Client: The target is a flavin reductase like domain-containing protein, with this sequence: MTITDDTFKELMKRFASGVTLITFEDDGKYSGLTVSSFCSLSMNPPLILICIDKKIPSHNSLENGSSFGVNICNSEQGKLAWDFANSNVDKNELILSLNHEVTENKVPLLTDCLASMECTIKEAYEGGDHTIFVGQIEQGNFNEESEPLIYYKSGLGDFKPN

The starting design is an 88-residue minibinder: SEAELLDLFQDFFDFWYANGGEKSSEAFAEFLDESDDRIDDLTDSDIDELEDLMNDAEDSAGDLFDDFFDYFDDFLEYLRRRRRRRRR

Predicted starting complex, target first:
Amino acid sequence: MTITDDTFKELMKRFASGVTLITFEDDGKYSGLTVSSFCSLSMNPPLILICIDKKIPSHNSLENGSSFGVNICNSEQGKLAWDFANSNVDKNELILSLNHEVTENKVPLLTDCLASMECTIKEAYEGGDHTIFVGQIEQGNFNEESEPLIYYKSGLGDFKPN
Amino acid sequence: SEAELLDLFQDFFDFWYANGGEKSSEAFAEFLDESDDRIDDLTDSDIDELEDLMNDAEDSAGDLFDDFFDYFDDFLEYLRRRRRRRRR
């Protein structure tokens, strides 16, 4: 007997995380999605990973592509995180409306975030119903004066330092 | 229209987020009062389309925003009860 989906979700809710916006170019248009399953992996070489559900259309775009941006949300970007998570929102128009820079690999990096980094895909591993994409950081910038957006118990909140 | 329904869906998120991501019967009553004309114009087909918007967003959001989706589902139930009363 395995745990139920509800139990799995309740367990995962106890792990607070930041919120990332994954950005990329696909067939001449910008796209993206909101991901909390981001993790640093290695310093040398500088690697991160993201876990993407195989059923989401962006999965195929990432699997077929070679590069993506990771944009870590600041505390003012809860609505933006929602808009990137909402498949009913035109991501090309959204990204074009935001302050962004485009890398040599055509990756849009959002410049108003807590941090942004361009990654090239080095490996992809199966993980059940998700794919683990390992990315090597090629470049990045950060904002020293921003506070992070925090995701905890299915809610968005602020970092509260001691 | 689809654009109007999407706007209502987004306005409900803005209301929920502005209320700190919590349920509040007083804040909900204010949202309903501000949206009264838009809600009165909704058909059963419009409510089904709102549910489709919710389901599409929930599928793409993964585990994110579960509390919002639960609350929007409560709002859909409210709309359906309101429609039944008007047909009485």

Where does it sit?

Consultant: Against the target's helix around Trp82, the following loop through Asn88, and a neighboring stretch from Tyr151 to Leu156. All structures here, and all verdicts on whether binding rises, falls or holds, are computed rather than measured. Each variant is compared with the parent sequence, meaning the best design so far.

Client: True or false: relative to the parent sequence, Y17D+F69Y would favor binding.

Consultant: False; it is predicted to disfavor binding. Tyr17, in the binder's first helix, lies against target Gly78 and Leu156 and hydrogen-bonds to the Gly78 backbone, whereas the short, charged Asp only grazes Leu156. In the fourth helix, Tyr69 largely loses Phe69's contact with target Trp82. Either loss of aromatic packing could be responsible.

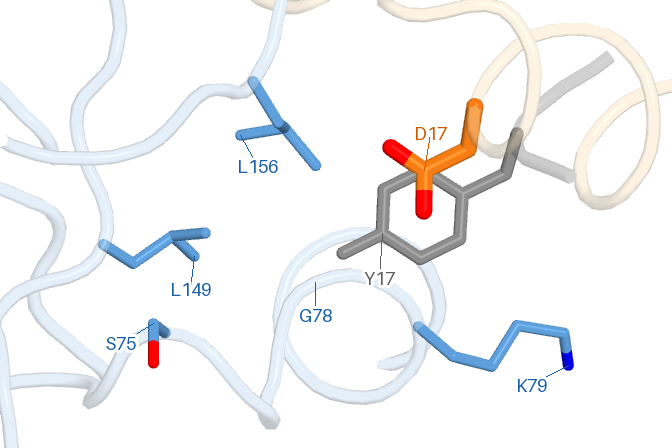
Y17D near target Gly78, Lys79 and Leu156, with the old side chain gray, the new one orange and target residues blue. Throughout, dashed lines are the polar contacts of just the one model drawn; the text follows the consensus of the predictions, so the two can differ.

Client: Rate Q10S+D59W as positive, negative or null for affinity.

Consultant: Negative, most likely. Gln10, in the first helix, hydrogen-bonds to target Trp82, Asp83 and Asn86; the shorter Ser bonds to Lys79 instead. In the third helix, Trp59 settles against target Ala85, where Asp59 only skimmed Lys55 and Ile56. The cost could lie in the lost bonds or the added bulk.

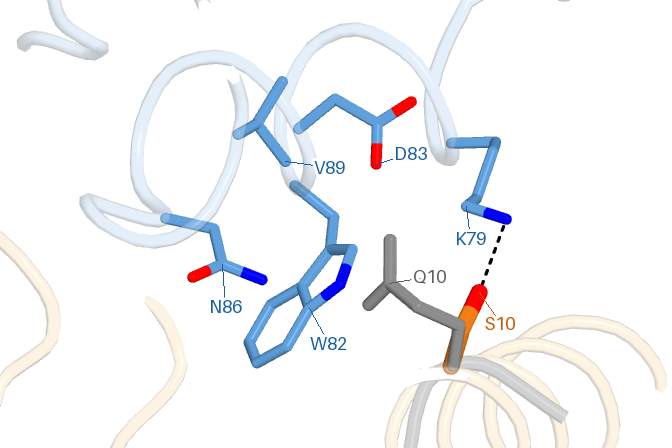
Q10S with target Lys79, Trp82, Asp83 and Asn86.

Client: How would D41A change the interaction with the target?

Consultant: It likely wouldn't change it. Position 41 is in the binder's second helix, and neither Asp nor Ala makes lasting contact with the target.

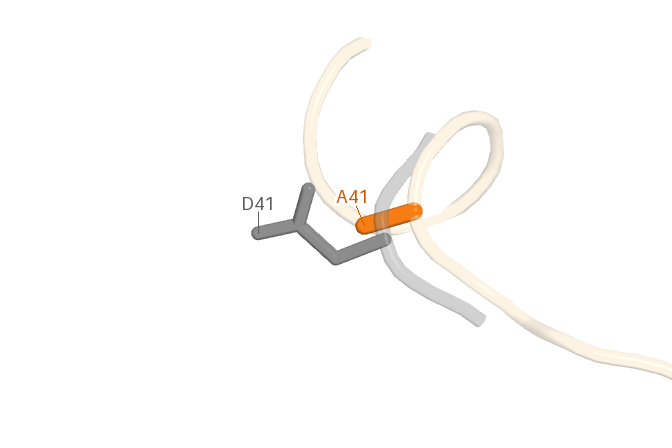
D41A, with no target residue close enough to draw.

Client: Would the D67S variant be preferred over the parent sequence?

Consultant: No, the parent is predicted to bind better. Asp67, in the fourth helix, rests against target Ser154, and Ser67 hydrogen-bonds to that residue's backbone. The new bond doesn't explain a decline, but losing a negative charge near target Lys13 and Lys153 might.

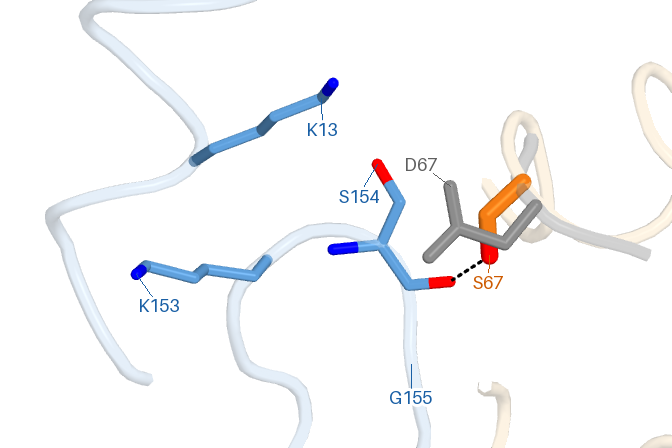
D67S with target Lys13, Lys153 and Ser154.

Client: True or false: L64A would favor binding.

Consultant: False; predicted binding falls sharply. Leu64, in the loop before the fourth helix, nestles against target Thr34 and Tyr151. With Ala, the binder has no reliable modelled placement, which suggests that a lone methyl group cannot replace this hydrophobic anchor.

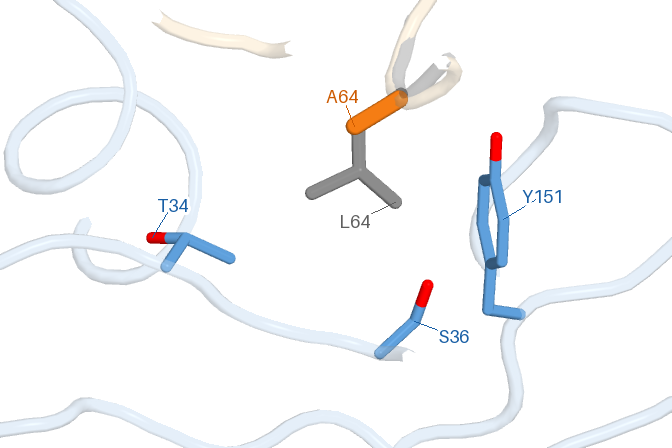
L64A with target Thr34, Ser36 and Tyr151.

Client: Is D14M positive, negative or null for affinity?

Consultant: Positive, most likely, so it becomes the parent sequence. Asp14, in the first helix, forms a salt bridge with target Lys79, while Met lies against that lysine. Lysine's long hydrocarbon stem can suit a nonpolar partner, and exposed salt bridges are often worth little. Binder Asp67 also pairs with target Lys13, though it does so in some weaker variants too.

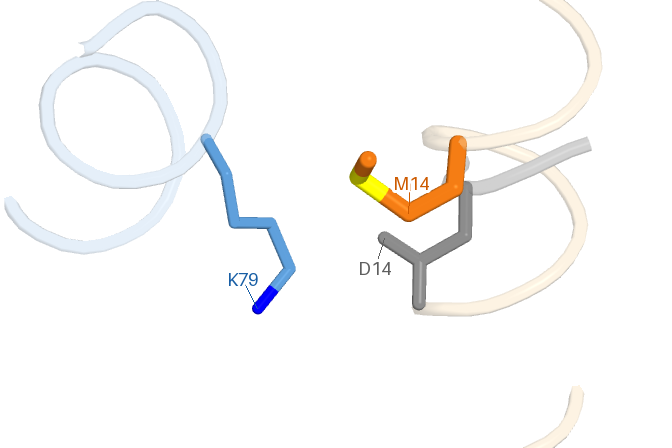
D14M beside target Lys79.

Client: What would F13A+Y17K do to the interaction?

Consultant: It is expected to weaken it greatly, leaving no dependable binding arrangement. Binder Phe13 had covered target Trp82, and Tyr17 had covered Gly78 and Leu156. Removing both rings probably strips the first helix of much of its grip, though their shares can't be separated.

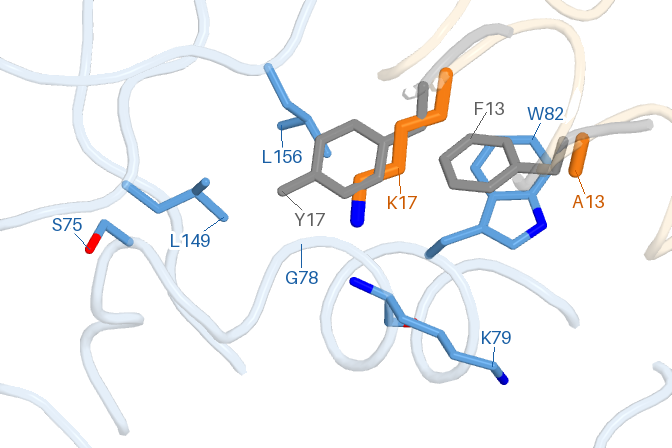
Y17K and F13A with target Gly78, Lys79, Trp82 and Leu156.

Client: Would E2R+L53M be preferred over the parent?

Consultant: Yes, it is predicted to bind better, and both swaps carry forward. Glu2, at the start of the first helix, has no stable contact, but the longer Arg hydrogen-bonds to target Asn88. Met53, in the third helix, keeps Leu53's packing and backbone bond with that same asparagine. The new bond is a plausible cause, but neither swap appears alone.

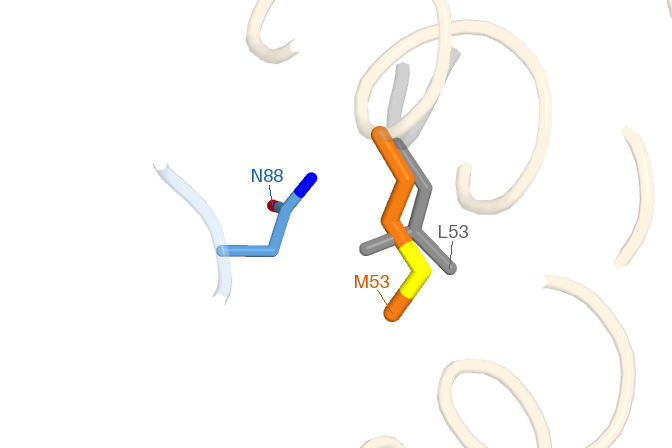
L53M beside target Asn88.

Client: True or false: F9R+D59F would favor binding.

Consultant: False; it is predicted to disfavor binding strongly. In the first helix, Arg9 gives up Phe9's contact with target Trp82 and hydrogen-bonds to Asn86. Phe59 moves against Trp82 and Ala85, where Asp59 only brushed Ile56. The binder shifts, losing Gln10's bonds to target Asp83 and Asn86 and Met53's to Asn88. A ring arriving from elsewhere apparently doesn't compensate.

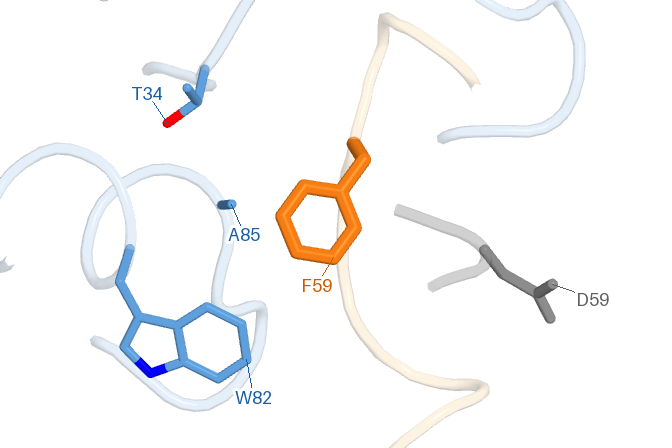
D59F with target Thr34, Trp82 and Ala85, the old binder overlaid on the new pose.

Client: How do you rate F13Y+L64Y for affinity?

Consultant: Strongly negative, most likely. Tyr13 still meets target Trp82. Tyr64 keeps Leu64's partners, adds Ser36 and bonds through its backbone to Tyr151, while binder Phe65 loses its own such bond. These contacts hardly explain so large a drop; extra bulk or a poorly accommodated hydroxyl might.

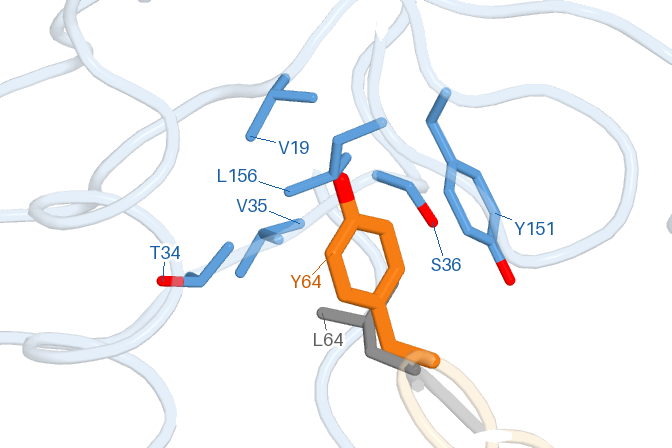
L64Y with target Thr34, Ser36 and Tyr151.

Client: How would L6Q+D56E change the interaction?

Consultant: It would weaken it considerably, by prediction. In the first helix, Leu6 grazes target Asn86 and Asn88, and Gln6 only the latter. In the third, Glu56 retains Asp56's backbone bond to target Ser87. Binder Gln10 loses its bonds to Asp83 and Asn86, but why these modest changes cost so much is unclear.

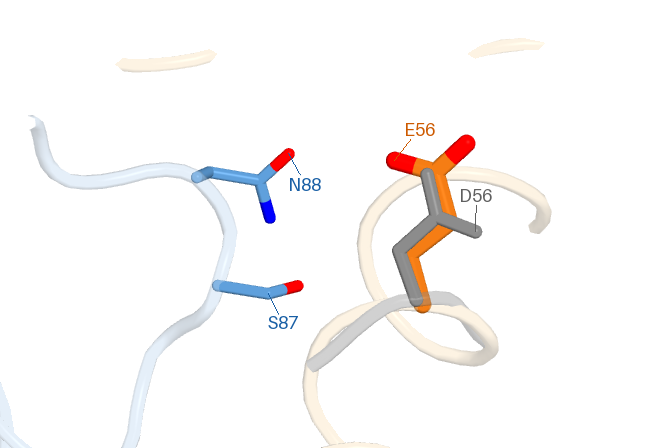
D56E with target Ser87 and Asn88.

Client: Would Q10D be preferred over the parent sequence?

Consultant: No; neither is expected to bind better. Asp10 keeps the hydrogen bond to target Trp82, drops those to Asp83 and Asn86, and touches Lys79. Attraction to that lysine may offset repulsion from nearby Asp83. So Gln10's full network seems replaceable.

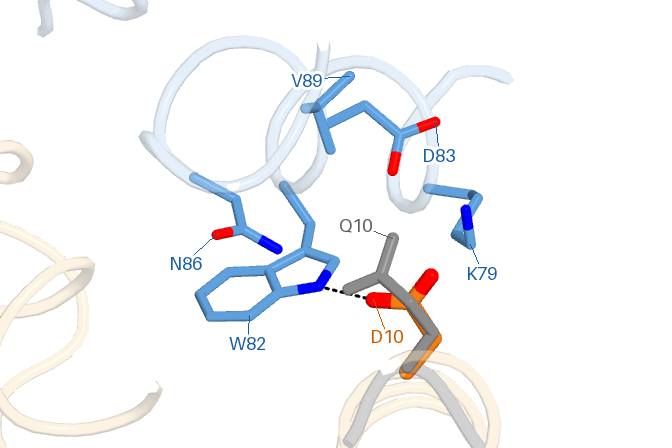
Q10D with target Lys79, Trp82, Asp83 and Asn86.

Client: True or false: G21N+R80Y would favor binding.

Consultant: True, in the predictions, and both swaps join the parent. Gly21, in the loop after the first helix, has no lasting contact. Asn reaches target Gly155 and Leu156, and its amide suits a hydrogen bond to the Leu156 backbone. Binder Asp66 and Asp67 also gain backbone bonds to target Ser154. Position 80, in the fourth helix, stays off the target, so Asn21 is the likelier contributor, though that is unproven.

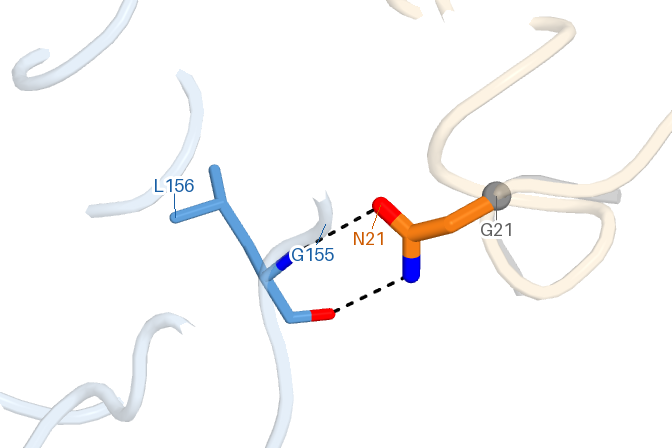
G21N with target Gly155 and Leu156.

Client: Rate L6M+F13Y as positive, negative or null.

Consultant: Very negative, most likely. Met6 makes fuller contact with target Asn88 than Leu6 did, and Tyr13 stays on Trp82, but binder Asp66 and Asp67 lose their bonds to Ser154. Both variants containing F13Y fare much worse, which casts suspicion on its hydroxyl without isolating it.

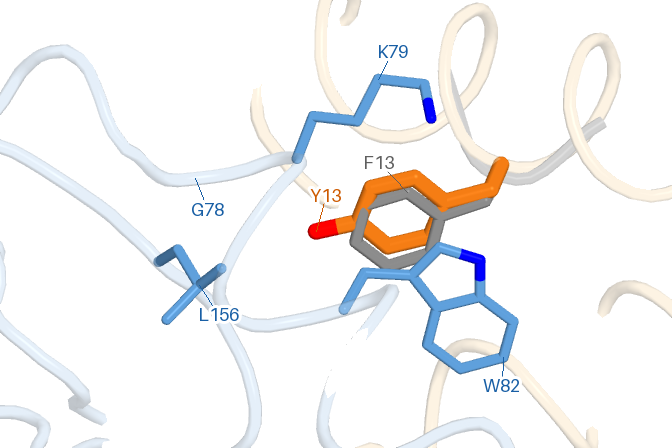
F13Y with target Gly78, Lys79, Trp82 and Leu156.

Client: How would S1G+E49L affect the interaction?

Consultant: It likely wouldn't change it. Neither the binder's first residue nor position 49, in the third helix, engages the target before or after. Binder Gln10 picks up contact with target Lys79, to no evident benefit.

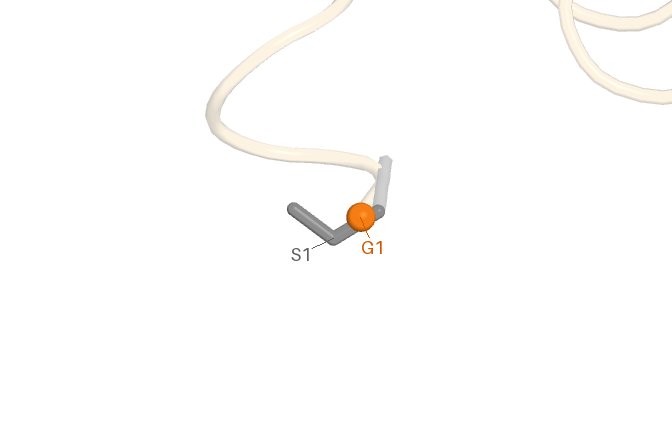
S1G, with no target residue near enough to show.

Client: Would Q10D+R38Q be preferred over the parent?

Consultant: No; predicted binding is about equal. Asp10 again keeps the bond to target Trp82 and sits near the like-charged Asp83, now with a salt bridge to Lys79 that may balance its losses. Position 38, in the second helix, is away from the target as Arg or Gln.

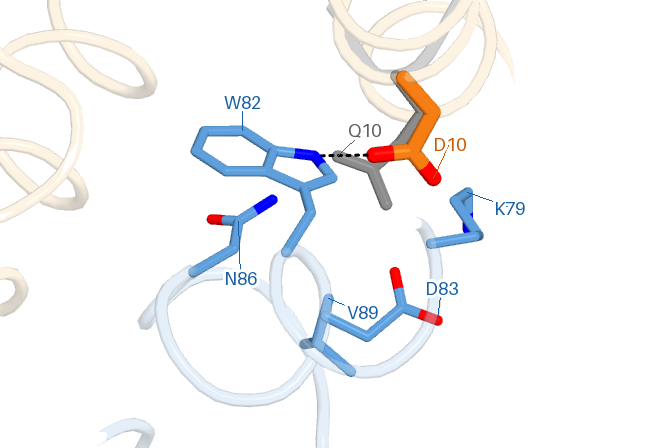
Q10D with target Lys79, Trp82, Asp83 and Asn86.

Client: True or false: N21R+D59E would favor binding.

Consultant: False; it is predicted to disfavor binding. Arg21 keeps Asn21's hold on target Leu156 but loses Gly155, while Glu59, like Asp59, merely skims Ile56. Bonds from binder Asp66 and Asp67 to target Ser154 disappear, as does one from Ser60 to Ser87. The compact Asn may fit this edge better, though D59E could contribute.

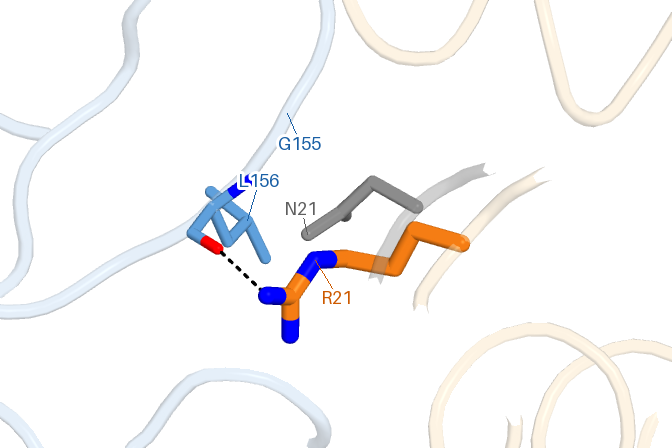
N21R with target Gly155 and Leu156.

Client: Which design comes out best overall?

Consultant: The one carrying E2R+D14M+G21N+L53M+R80Y, predicted to bind far better than the start: SRAELLDLFQDFFMFWYANGNEKSSEAFAEFLDESDDRIDDLTDSDIDELEDMMNDAEDSAGDLFDDFFDYFDDFLEYLYRRRRRRRR

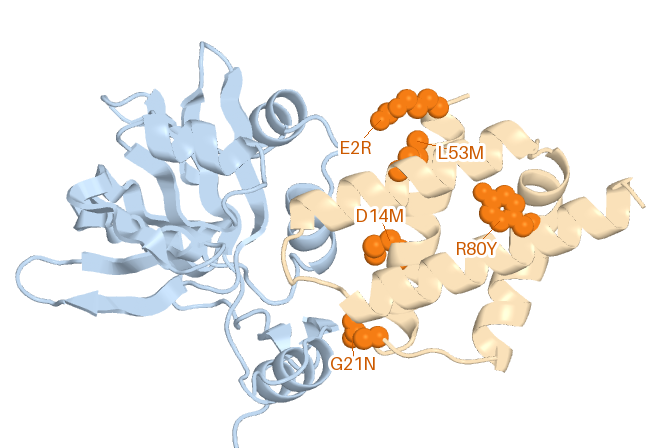
The final complex, with the target pale blue, the binder pale orange and side chains that differ from the start as orange spheres.

Client: So what does this target want from a binder?

Consultant: The predictions favor a hydrophobic center: binder Phe9, Phe13, Phe65, Phe68 and Phe69 around target Trp82, Tyr17 over Gly78 and Leu156, and Leu64 against Thr34 and Tyr151. Around it, they favor Met14 along target Lys79, Gln or Asp at binder position 10 bonding to Trp82, and acidic Asp66 and Asp67 facing target Lys9 and Lys13. At the edges, the best design sets Asn21 against the target's Leu156 backbone, and Arg2 and Met53 against Asn88.

They argue against shrinking binder Leu64 or replacing Asp67 with Ser. On the weaker evidence of paired swaps, they also disfavor losing the rings at binder positions 9, 13 and 17, Tyr at 13 or 64, large aromatics at 59, and changes to Leu6 or Asp56. The swaps at positions 1, 38, 41 and 49, away from the target, make little predicted difference.